# A nanobody against a Hyphomicrobiales toxin

The target is a toxin from Hyphomicrobiales, or possibly one domain of it.

Target sequence: MLVNITGDSLSLHGFEWDELKRSVNVQKHGIDFTDAIRVFEDDRAISVRTYSGSDSVRWVTVGLVDGRLVAVIHAQRNDRTRIISARAARNEEHKVYGPP

Starting nanobody, numbered sequentially along the chain: QVQLQESGGGLVQPGGSLRLSCAASGSTLSIYNVGWYRQVPGKERELVATIRRNGRKLFADSARGRFTISRGNAKNTVYLQMNNLKPEDTAVYYCWSLRSGPFPTETWGQGTQVTVSS

This is the structural model for those sequences.
């Protein structure tokens, strides 16, 4: 996947994560964050706001990655998107996404 | 950034109908999920109906069968048709939009009052 780098800065519409959490996510859910970010390439993906802390908004984006419906939990950090966790979509999230 | 303006609220008798409109400016609604929430004083806003970018509609149980939602292509507007209104539908109705993605953008209108007389 190519990340678009423009001439207006070195900042990408980039992603960040905790590397330990990335490793734990692979162990627990079988999903690497480097693959999970492709959820944003799904034009049908839907983001749902979730409550997290008093000051931070978290989102769940549900979409297809390699034919599998995944849920990616993320938050905005300055000009980056922080990936918090990624897992297979639950029944309720399948309903929100809708049939193929 | 998109700005949203509701209209069409008012006073109506039980069993009556109202059509709410939400006009968007500053961006085209075609790239957003859009819809309606409502709020009774002292309570949290609750979903009424949404129409996603791909046209898929979702309704709260209280609205299903009585309300319809649609998107006007050329008018950059979303509509909520409310039929068979009941006193419990009395609330401020807010237009809502969401652009999904890694940097989601959520916008609310100012609200329009719907009052169903008892």
């Amino acid at each position: 996947m190519l990340v678009n780098i423009t001439g207006d800065s070195l900042s990408l519409h980039g992603f960040e994560w905790d590397e330990l959490k990335r490793s734990v996510n692979v162990q627990k859910h079988g999903i690497d964050f480097t693959d999970a970010i492709r959820v944003f390439e799904d034009d049908r993906a839907i983001s749902v706001r979730t409550y997290s802390g008093s000051d931070s908004v978290r989102w769940v984006t549900v979409g297809l990655v390699d034919g599998r419906l995944v849920a990616v939990i993320h938050a905005q950090r300055n000009d980056r998107t922080r990936i918090i966790s990624a897992r297979a979509a639950r029944n309720e999230e399948h309903k929100v996404y809708g049939p193929p | 950034q998109v700005q949203l303006q509701e209209s069409g609220g008012g006073l109506v008798q039980p069993g009556g109908s109202l059509r709410l409109s939400c006009a968007a400016s500053g961006s085209t609604l075609s790239i957003y999920n859009v819809g309606w929430y409502r709020q009774v004083p002292g309570k949290e806003r609750e979903l009424v109906a949404t129409i996603r970018r791909n046209g898929r509609k979702l309704f709260a149980d209280s609205a299903r069968g009585r309300f319809t939602i649609s998107r006007g292509n050329a008018k950059n507007t979303v509509y909520l048709q409310m039929n068979n209104l009941k006193p419990e539908d009395t609330a401020v109705y807010y237009c809502w939009s969401l652009r999904s993605g890694p940097f989601p953008t959520e916008t609310w209108g100012q609200g329009t009052q719907v009052t169903v007389s008892s």

All structures and outcomes here are computed rather than measured, and real binding may differ.

## The edge of CDR2 and the tip of CDR3

The first candidate carries N54S and is predicted to bind about as readily as the starting design. In the binder's CDR2, N54 only grazes the target's R44, and the shorter serine finds no lasting partner. Little seems to be at stake in that contact, and the mutation is not kept.

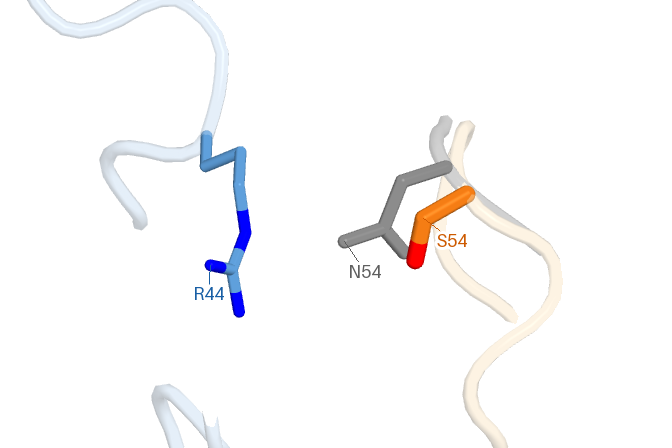
N54S near the target's R44, with the old side chain gray, the new one orange and target residues blue. Throughout, dashed lines are the polar contacts of just the one model drawn; some don't hold up in repeat predictions, and the text doesn't count them.

F103T, in CDR3, is predicted to leave binding roughly unchanged. The binder's F103 lies against the target's H13, Q76, D79 and R80. With threonine, the binder cannot be placed reliably, so the contacts do not explain the tie. The starting design stays.

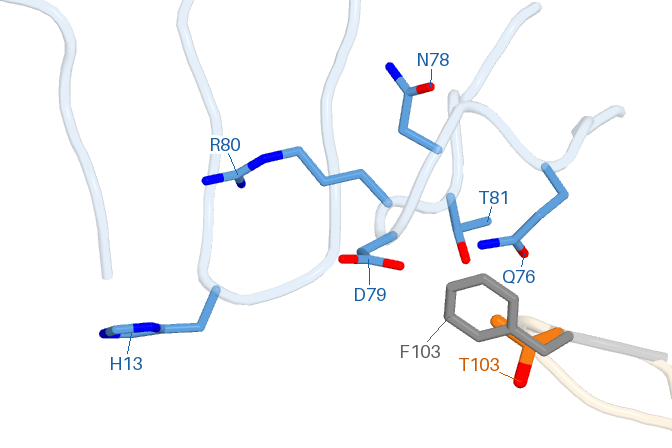
F103T beside the target's H13, Q76, D79 and R80.

The binder is next altered by P102M, and its modelled grip loosens. Its P102 nestles against the target's F15, F40 and T81 and makes a backbone hydrogen bond to T81. The methionine candidate has no dependable pose. Proline may matter because it both supplies a compact nonpolar surface and restrains the loop, which a flexible methionine cannot do.

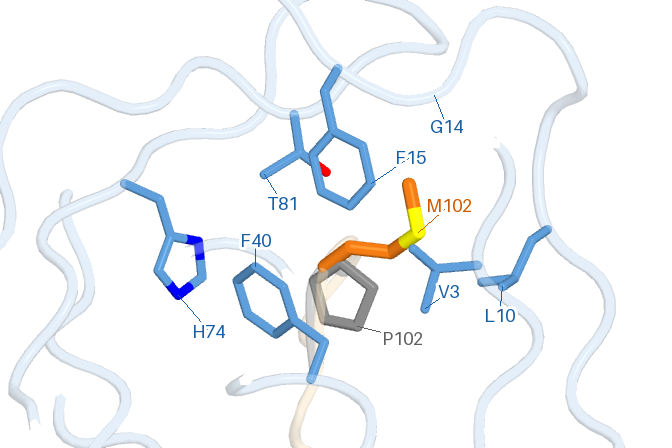
P102M among the target's F15, F40, H74 and T81.

The model suggests that F103P leaves affinity lower than in the starting design. The ring that met the target's H13, Q76, D79 and R80 is gone, and the binder's position is uncertain. Since threonine is tolerated here, the likelier problem is the backbone: three consecutive prolines may restrict CDR3 too much.

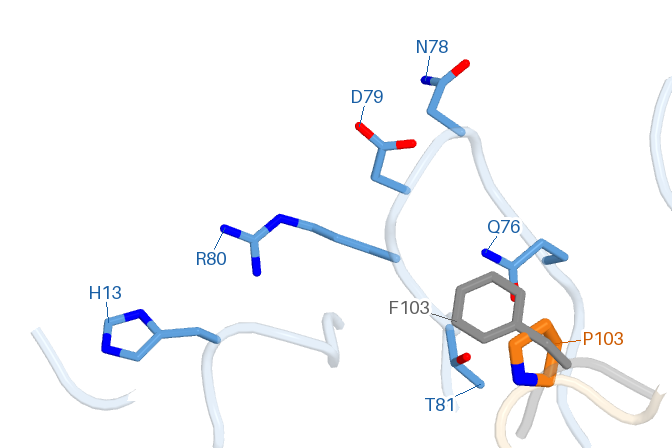
F103P beside the target's H13, Q76, D79 and R80.

## The target's helix and central strand

As far as predicted binding goes, R56Y is beneficial. The binder's R56, in CDR2, only brushes the target's Y97, G98 and P99, just where a helix ends. Tyrosine settles against G98 and P99, and the binder's R52 gains a hydrogen bond to the backbone of the target's R44. A flat ring probably suits this glycine and proline surface better than a mobile, charged chain. This candidate becomes the best design so far.

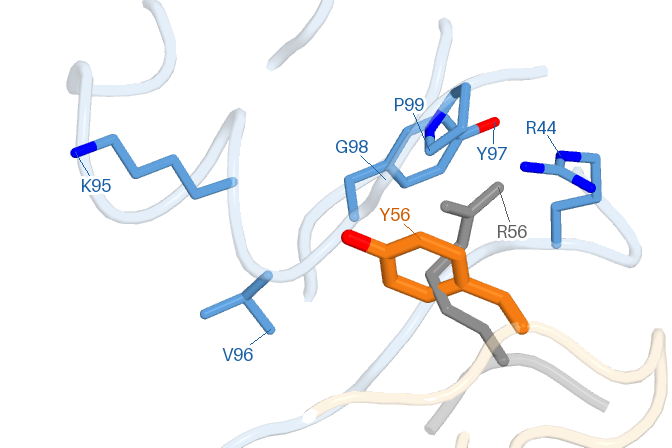
R56Y near the target's Y97, G98 and P99.

With G101E added, the binder is expected to bind far less readily. Its G101, in CDR3, makes a backbone hydrogen bond to S47 on a target strand, whereas the glutamate candidate has no reliable placement. One possible cause is repulsion from the target's nearby acidic run of E41, D42 and D43. Glycine is retained.

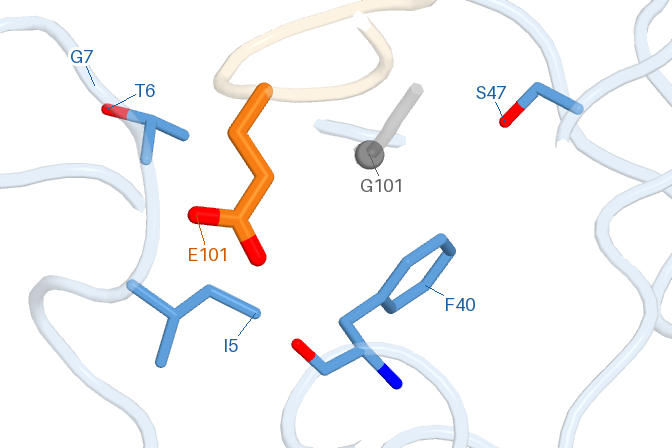
G101E near the target's F40 and S47, with the variant laid onto the earlier design's pose.

R52F/N54T is predicted to strengthen binding greatly. The binder's R52 touches the target's I46 and Y97 and hydrogen-bonds to the backbones of R44 and Y97, but it also holds its positive charge close to that of R44. Phenylalanine gives up those bonds, removes the like charge and rests on the target's nonpolar I46, V48 and V96. The binder's T54 trades asparagine's faint contact with R44 for a hydrogen bond to the V96 backbone and contact with Y97.

Other binder residues shift too. N33, in CDR1, gains a hydrogen bond to the target's S47 backbone, and Y56 leaves G98 and P99 to lie against the helix and hydrogen-bond to E92. Better coverage of the nonpolar patch is a plausible reason for the gain, but neither mutation can be credited alone. Both are carried forward with R56Y as the best design so far.

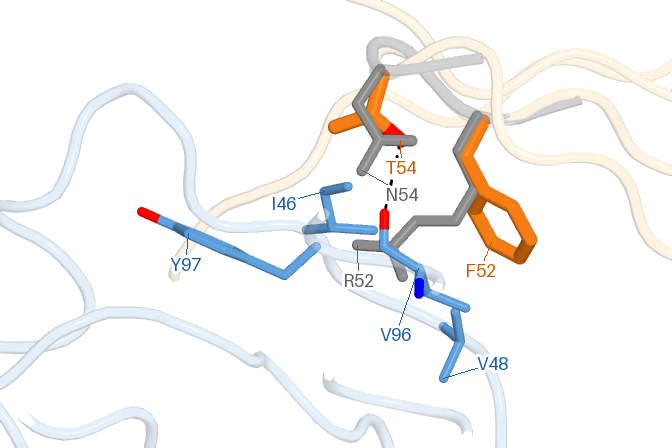
R52F/N54T against the target's I46, V48, V96 and Y97, with the old binder laid onto the new pose.

G101F keeps the modelled grip about as it was. In place of glycine's backbone bond to the target's S47, the ring lies along E41, D42 and D43. The binder's F103 gains the target's F15 and F40, while its P102 loses F40 and T81, including the hydrogen bond. The gains and losses appear to cancel, and size alone evidently does not explain the glutamate result. The mutation is not adopted.

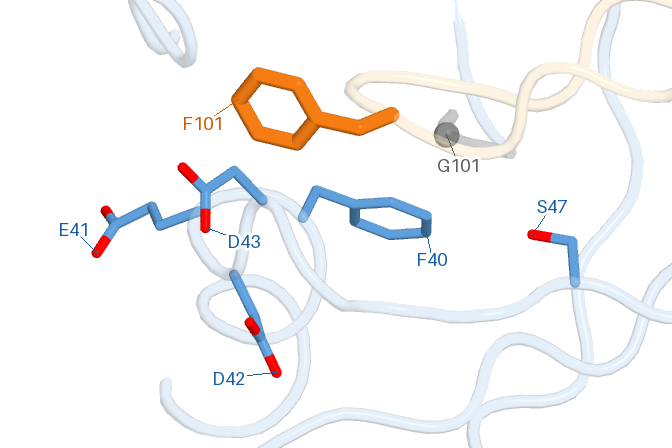
G101F beside the target's E41, D42, D43 and S47.

The model suggests that Y56L/G101L leaves affinity far below that of the best design so far. Before the change, the binder's Y56 hydrogen-bonds to the target's E92 and covers E92, K95 and V96, while its G101 bonds to S47. Afterwards no convincing complex emerges. Leucine lacks tyrosine's hydroxyl and glycine's backbone freedom, and either mutation, or both, could be responsible.

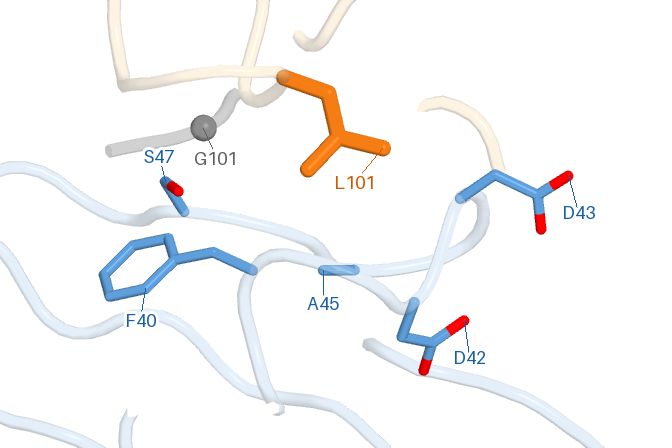
G101L, one mutation of the pair, near the target's F40, D42, D43 and S47.

For predicted binding, Y56I is strongly detrimental. Isoleucine still touches the target's V96, but tyrosine's contacts with E92 and K95 disappear, along with the hydrogen bond. This helix face seems to need reach and a polar tip as well as nonpolar bulk. Y56 stays.

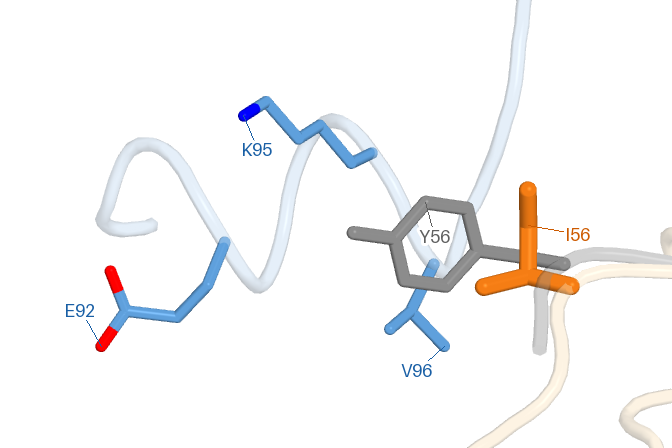
Y56I facing the target's E92, K95 and V96.

## The target's loop, sheet and helix face

A candidate bearing R53I is expected to bind far less readily than the best design so far. The binder's R53, in CDR2, leans on the target's I46 and hydrogen-bonds to the backbone of D43 in the adjoining loop. With isoleucine the pose is unresolved. A short, branched hydrocarbon cannot offer a side-chain hydrogen bond, which may account for part of the loss.

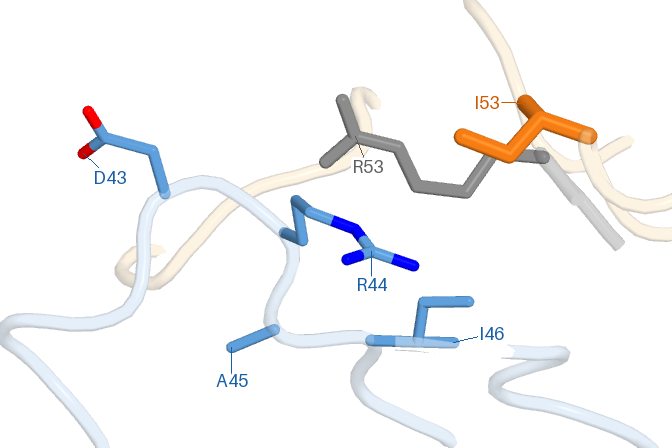
R53I beside the target's D43, R44, A45 and I46.

F103N is predicted to strengthen binding. The binder's phenylalanine now touches the target's Q76, D79 and R80, and asparagine keeps only Q76. Next door, however, the binder's P102 gains a backbone hydrogen bond to the target's H74. A small polar residue may suit this polar surface and let CDR3 seat more closely. Threonine brought no gain in the starting design, so smallness alone may not suffice. F103N joins the best design so far.

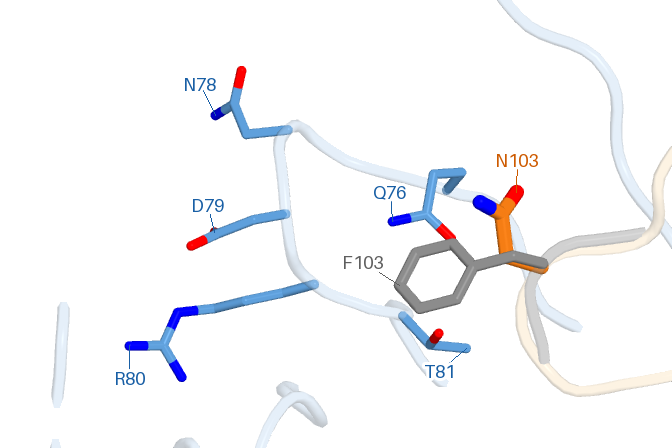
F103N near the target's Q76, D79 and R80.

The binder is then altered by P104S, which sharply loosens its computed grip. Its P104 sits against S47, W59 and H74 on the target's sheet, and the serine candidate cannot be positioned with confidence. Proline's ring is well suited to aromatic neighbours and also stiffens the loop, so serine probably sacrifices both fit and shape.

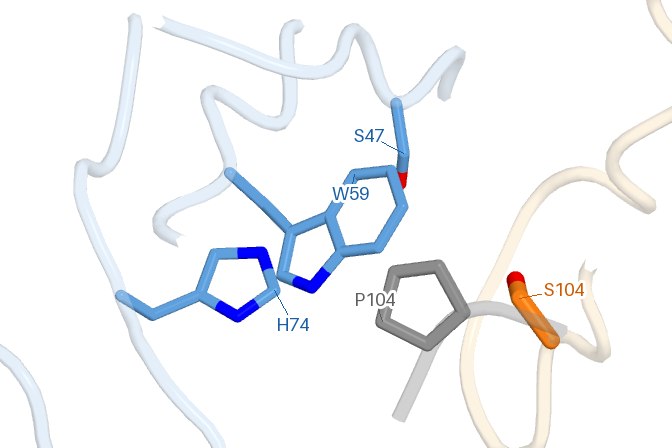
P104S near the target's S47, W59 and H74, with the variant laid onto the earlier design's pose.

The model suggests that Y56R, restoring the original residue, leaves affinity much lower. Arginine reaches the target's K95 and V96, but it loses tyrosine's hold on E92 and brings a positive charge close to K95. As with isoleucine, the missing E92 bond is a likely cause, here compounded by repulsion.

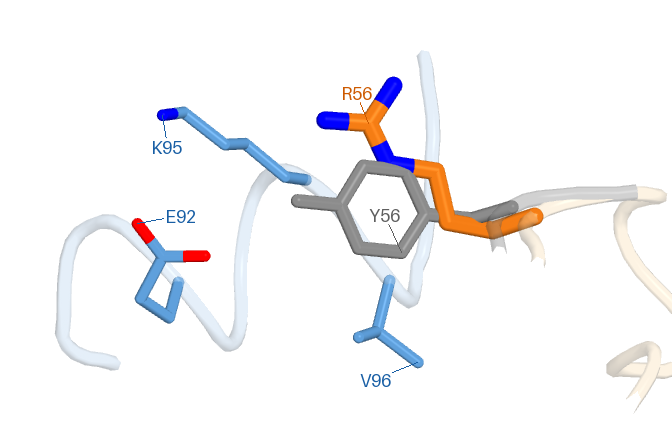
Y56R facing the target's E92, K95 and V96.

In terms of predicted binding, Y56M/P104V is highly detrimental. The pair removes the binder's tyrosine from the target's E92, K95 and V96 and its proline from S47, W59 and H74, and no trustworthy pose remains. Both replacements are nonpolar, but neither has a ring. The result agrees with the single mutations at these sites, though the loss cannot be divided between them.

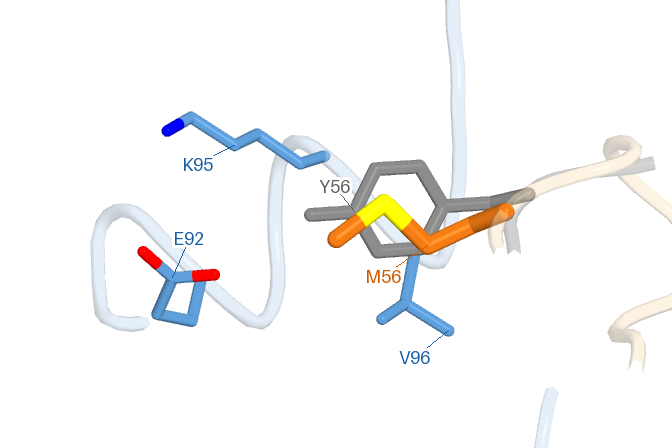
Y56M, one mutation of the pair, facing the target's E92, K95 and V96.

## Around the target's I46 and S47

With S100L, the binder is expected to bind far less readily than the best design so far. Its S100, in CDR3, fits against the target's I46 and S47 and hydrogen-bonds to the S47 backbone. The leucine candidate finds no settled position. Leucine has no hydroxyl, and its bulk may hold the loop away from the strand.

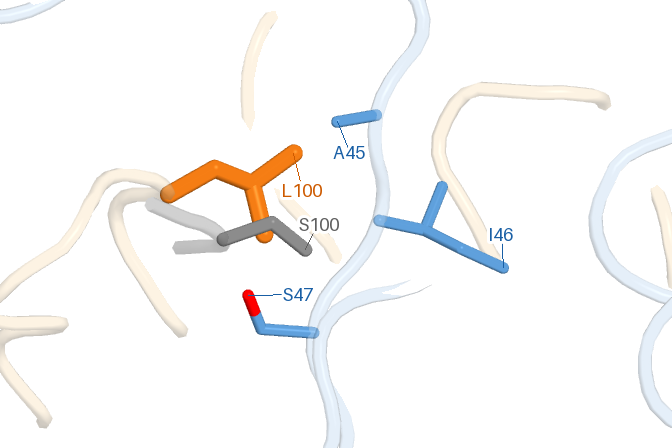
S100L beside the target's A45, I46 and S47.

S100Y/P104H is predicted to weaken binding greatly. The binder's small S100 at the target's I46 and S47 and its rigid P104 at S47, W59 and H74 both give way to larger aromatic residues, and the arrangement of the complex becomes uncertain. Crowding is plausible, although the pair does not reveal which site suffers more.

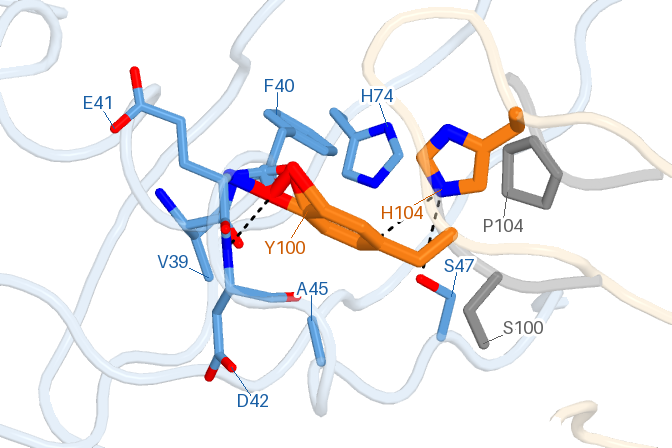
S100Y/P104H near the target's F40, A45, S47 and H74.

R53W loosens the modelled grip. Tryptophan preserves arginine's contact with the target's I46 and adds R44, but the hydrogen bond to the D43 backbone is lost. Its broad ring may compensate in part, which would explain why it costs less than isoleucine did. R53 is retained.

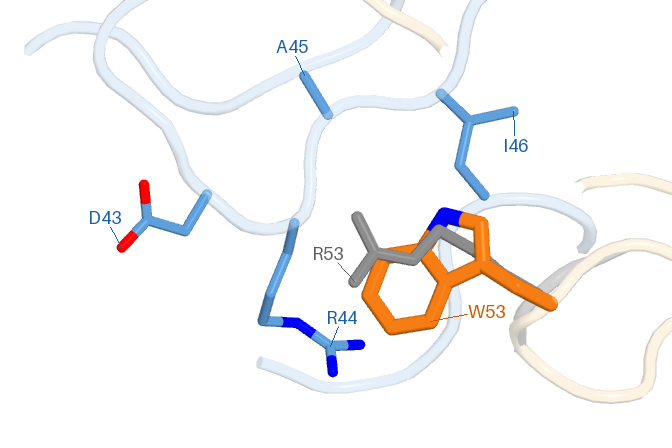
R53W beside the target's D43, R44, A45 and I46.

## What the target wants from a binder

The best design overall carries R52F/N54T/R56Y/F103N. It is predicted to bind far better than the starting nanobody, and its interface is modelled with confidence.

Final sequence: QVQLQESGGGLVQPGGSLRLSCAASGSTLSIYNVGWYRQVPGKERELVATIFRTGYKLFADSARGRFTISRGNAKNTVYLQMNNLKPEDTAVYYCWSLRSGPNPTETWGQGTQVTVSS

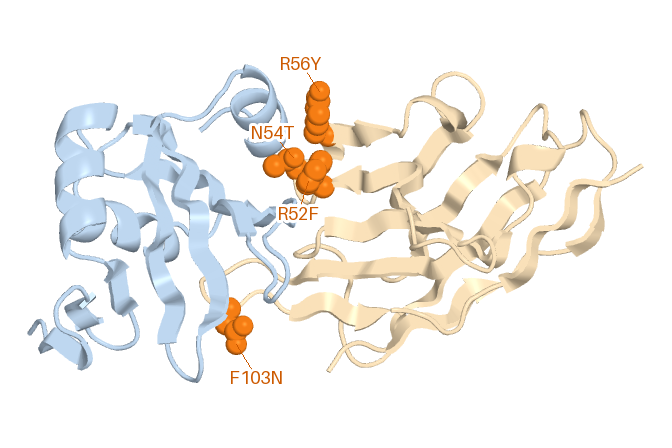
The final complex, with the target pale blue, the binder pale orange and the side chains that differ from the start as orange spheres.

In the binder's CDR2, the predictions favor F52 over the target's I46, V48 and V96, together with T54 bonded to the V96 backbone, a pairing tested only as a unit. They favor tyrosine at 56, spanning the target's helix and bonding to E92, and arginine at 53, reaching the D43 backbone.

In CDR3, they favor a small, polar S100 and a flexible G101 along the target's S47, although phenylalanine is tolerated at 101. Prolines at 102 and 104 suit the target's aromatic surfaces, with asparagine between them. The binder's N33 bond to S47, L98 contacts with S47 and W59, and E106 salt bridge to R49 complete the interface but were never varied.

The predictions disfavor a positive or simple aliphatic side chain at binder position 56, a nonpolar one at 53, bulk at 100, glutamate at 101, proline at 103, and replacement of either flanking proline.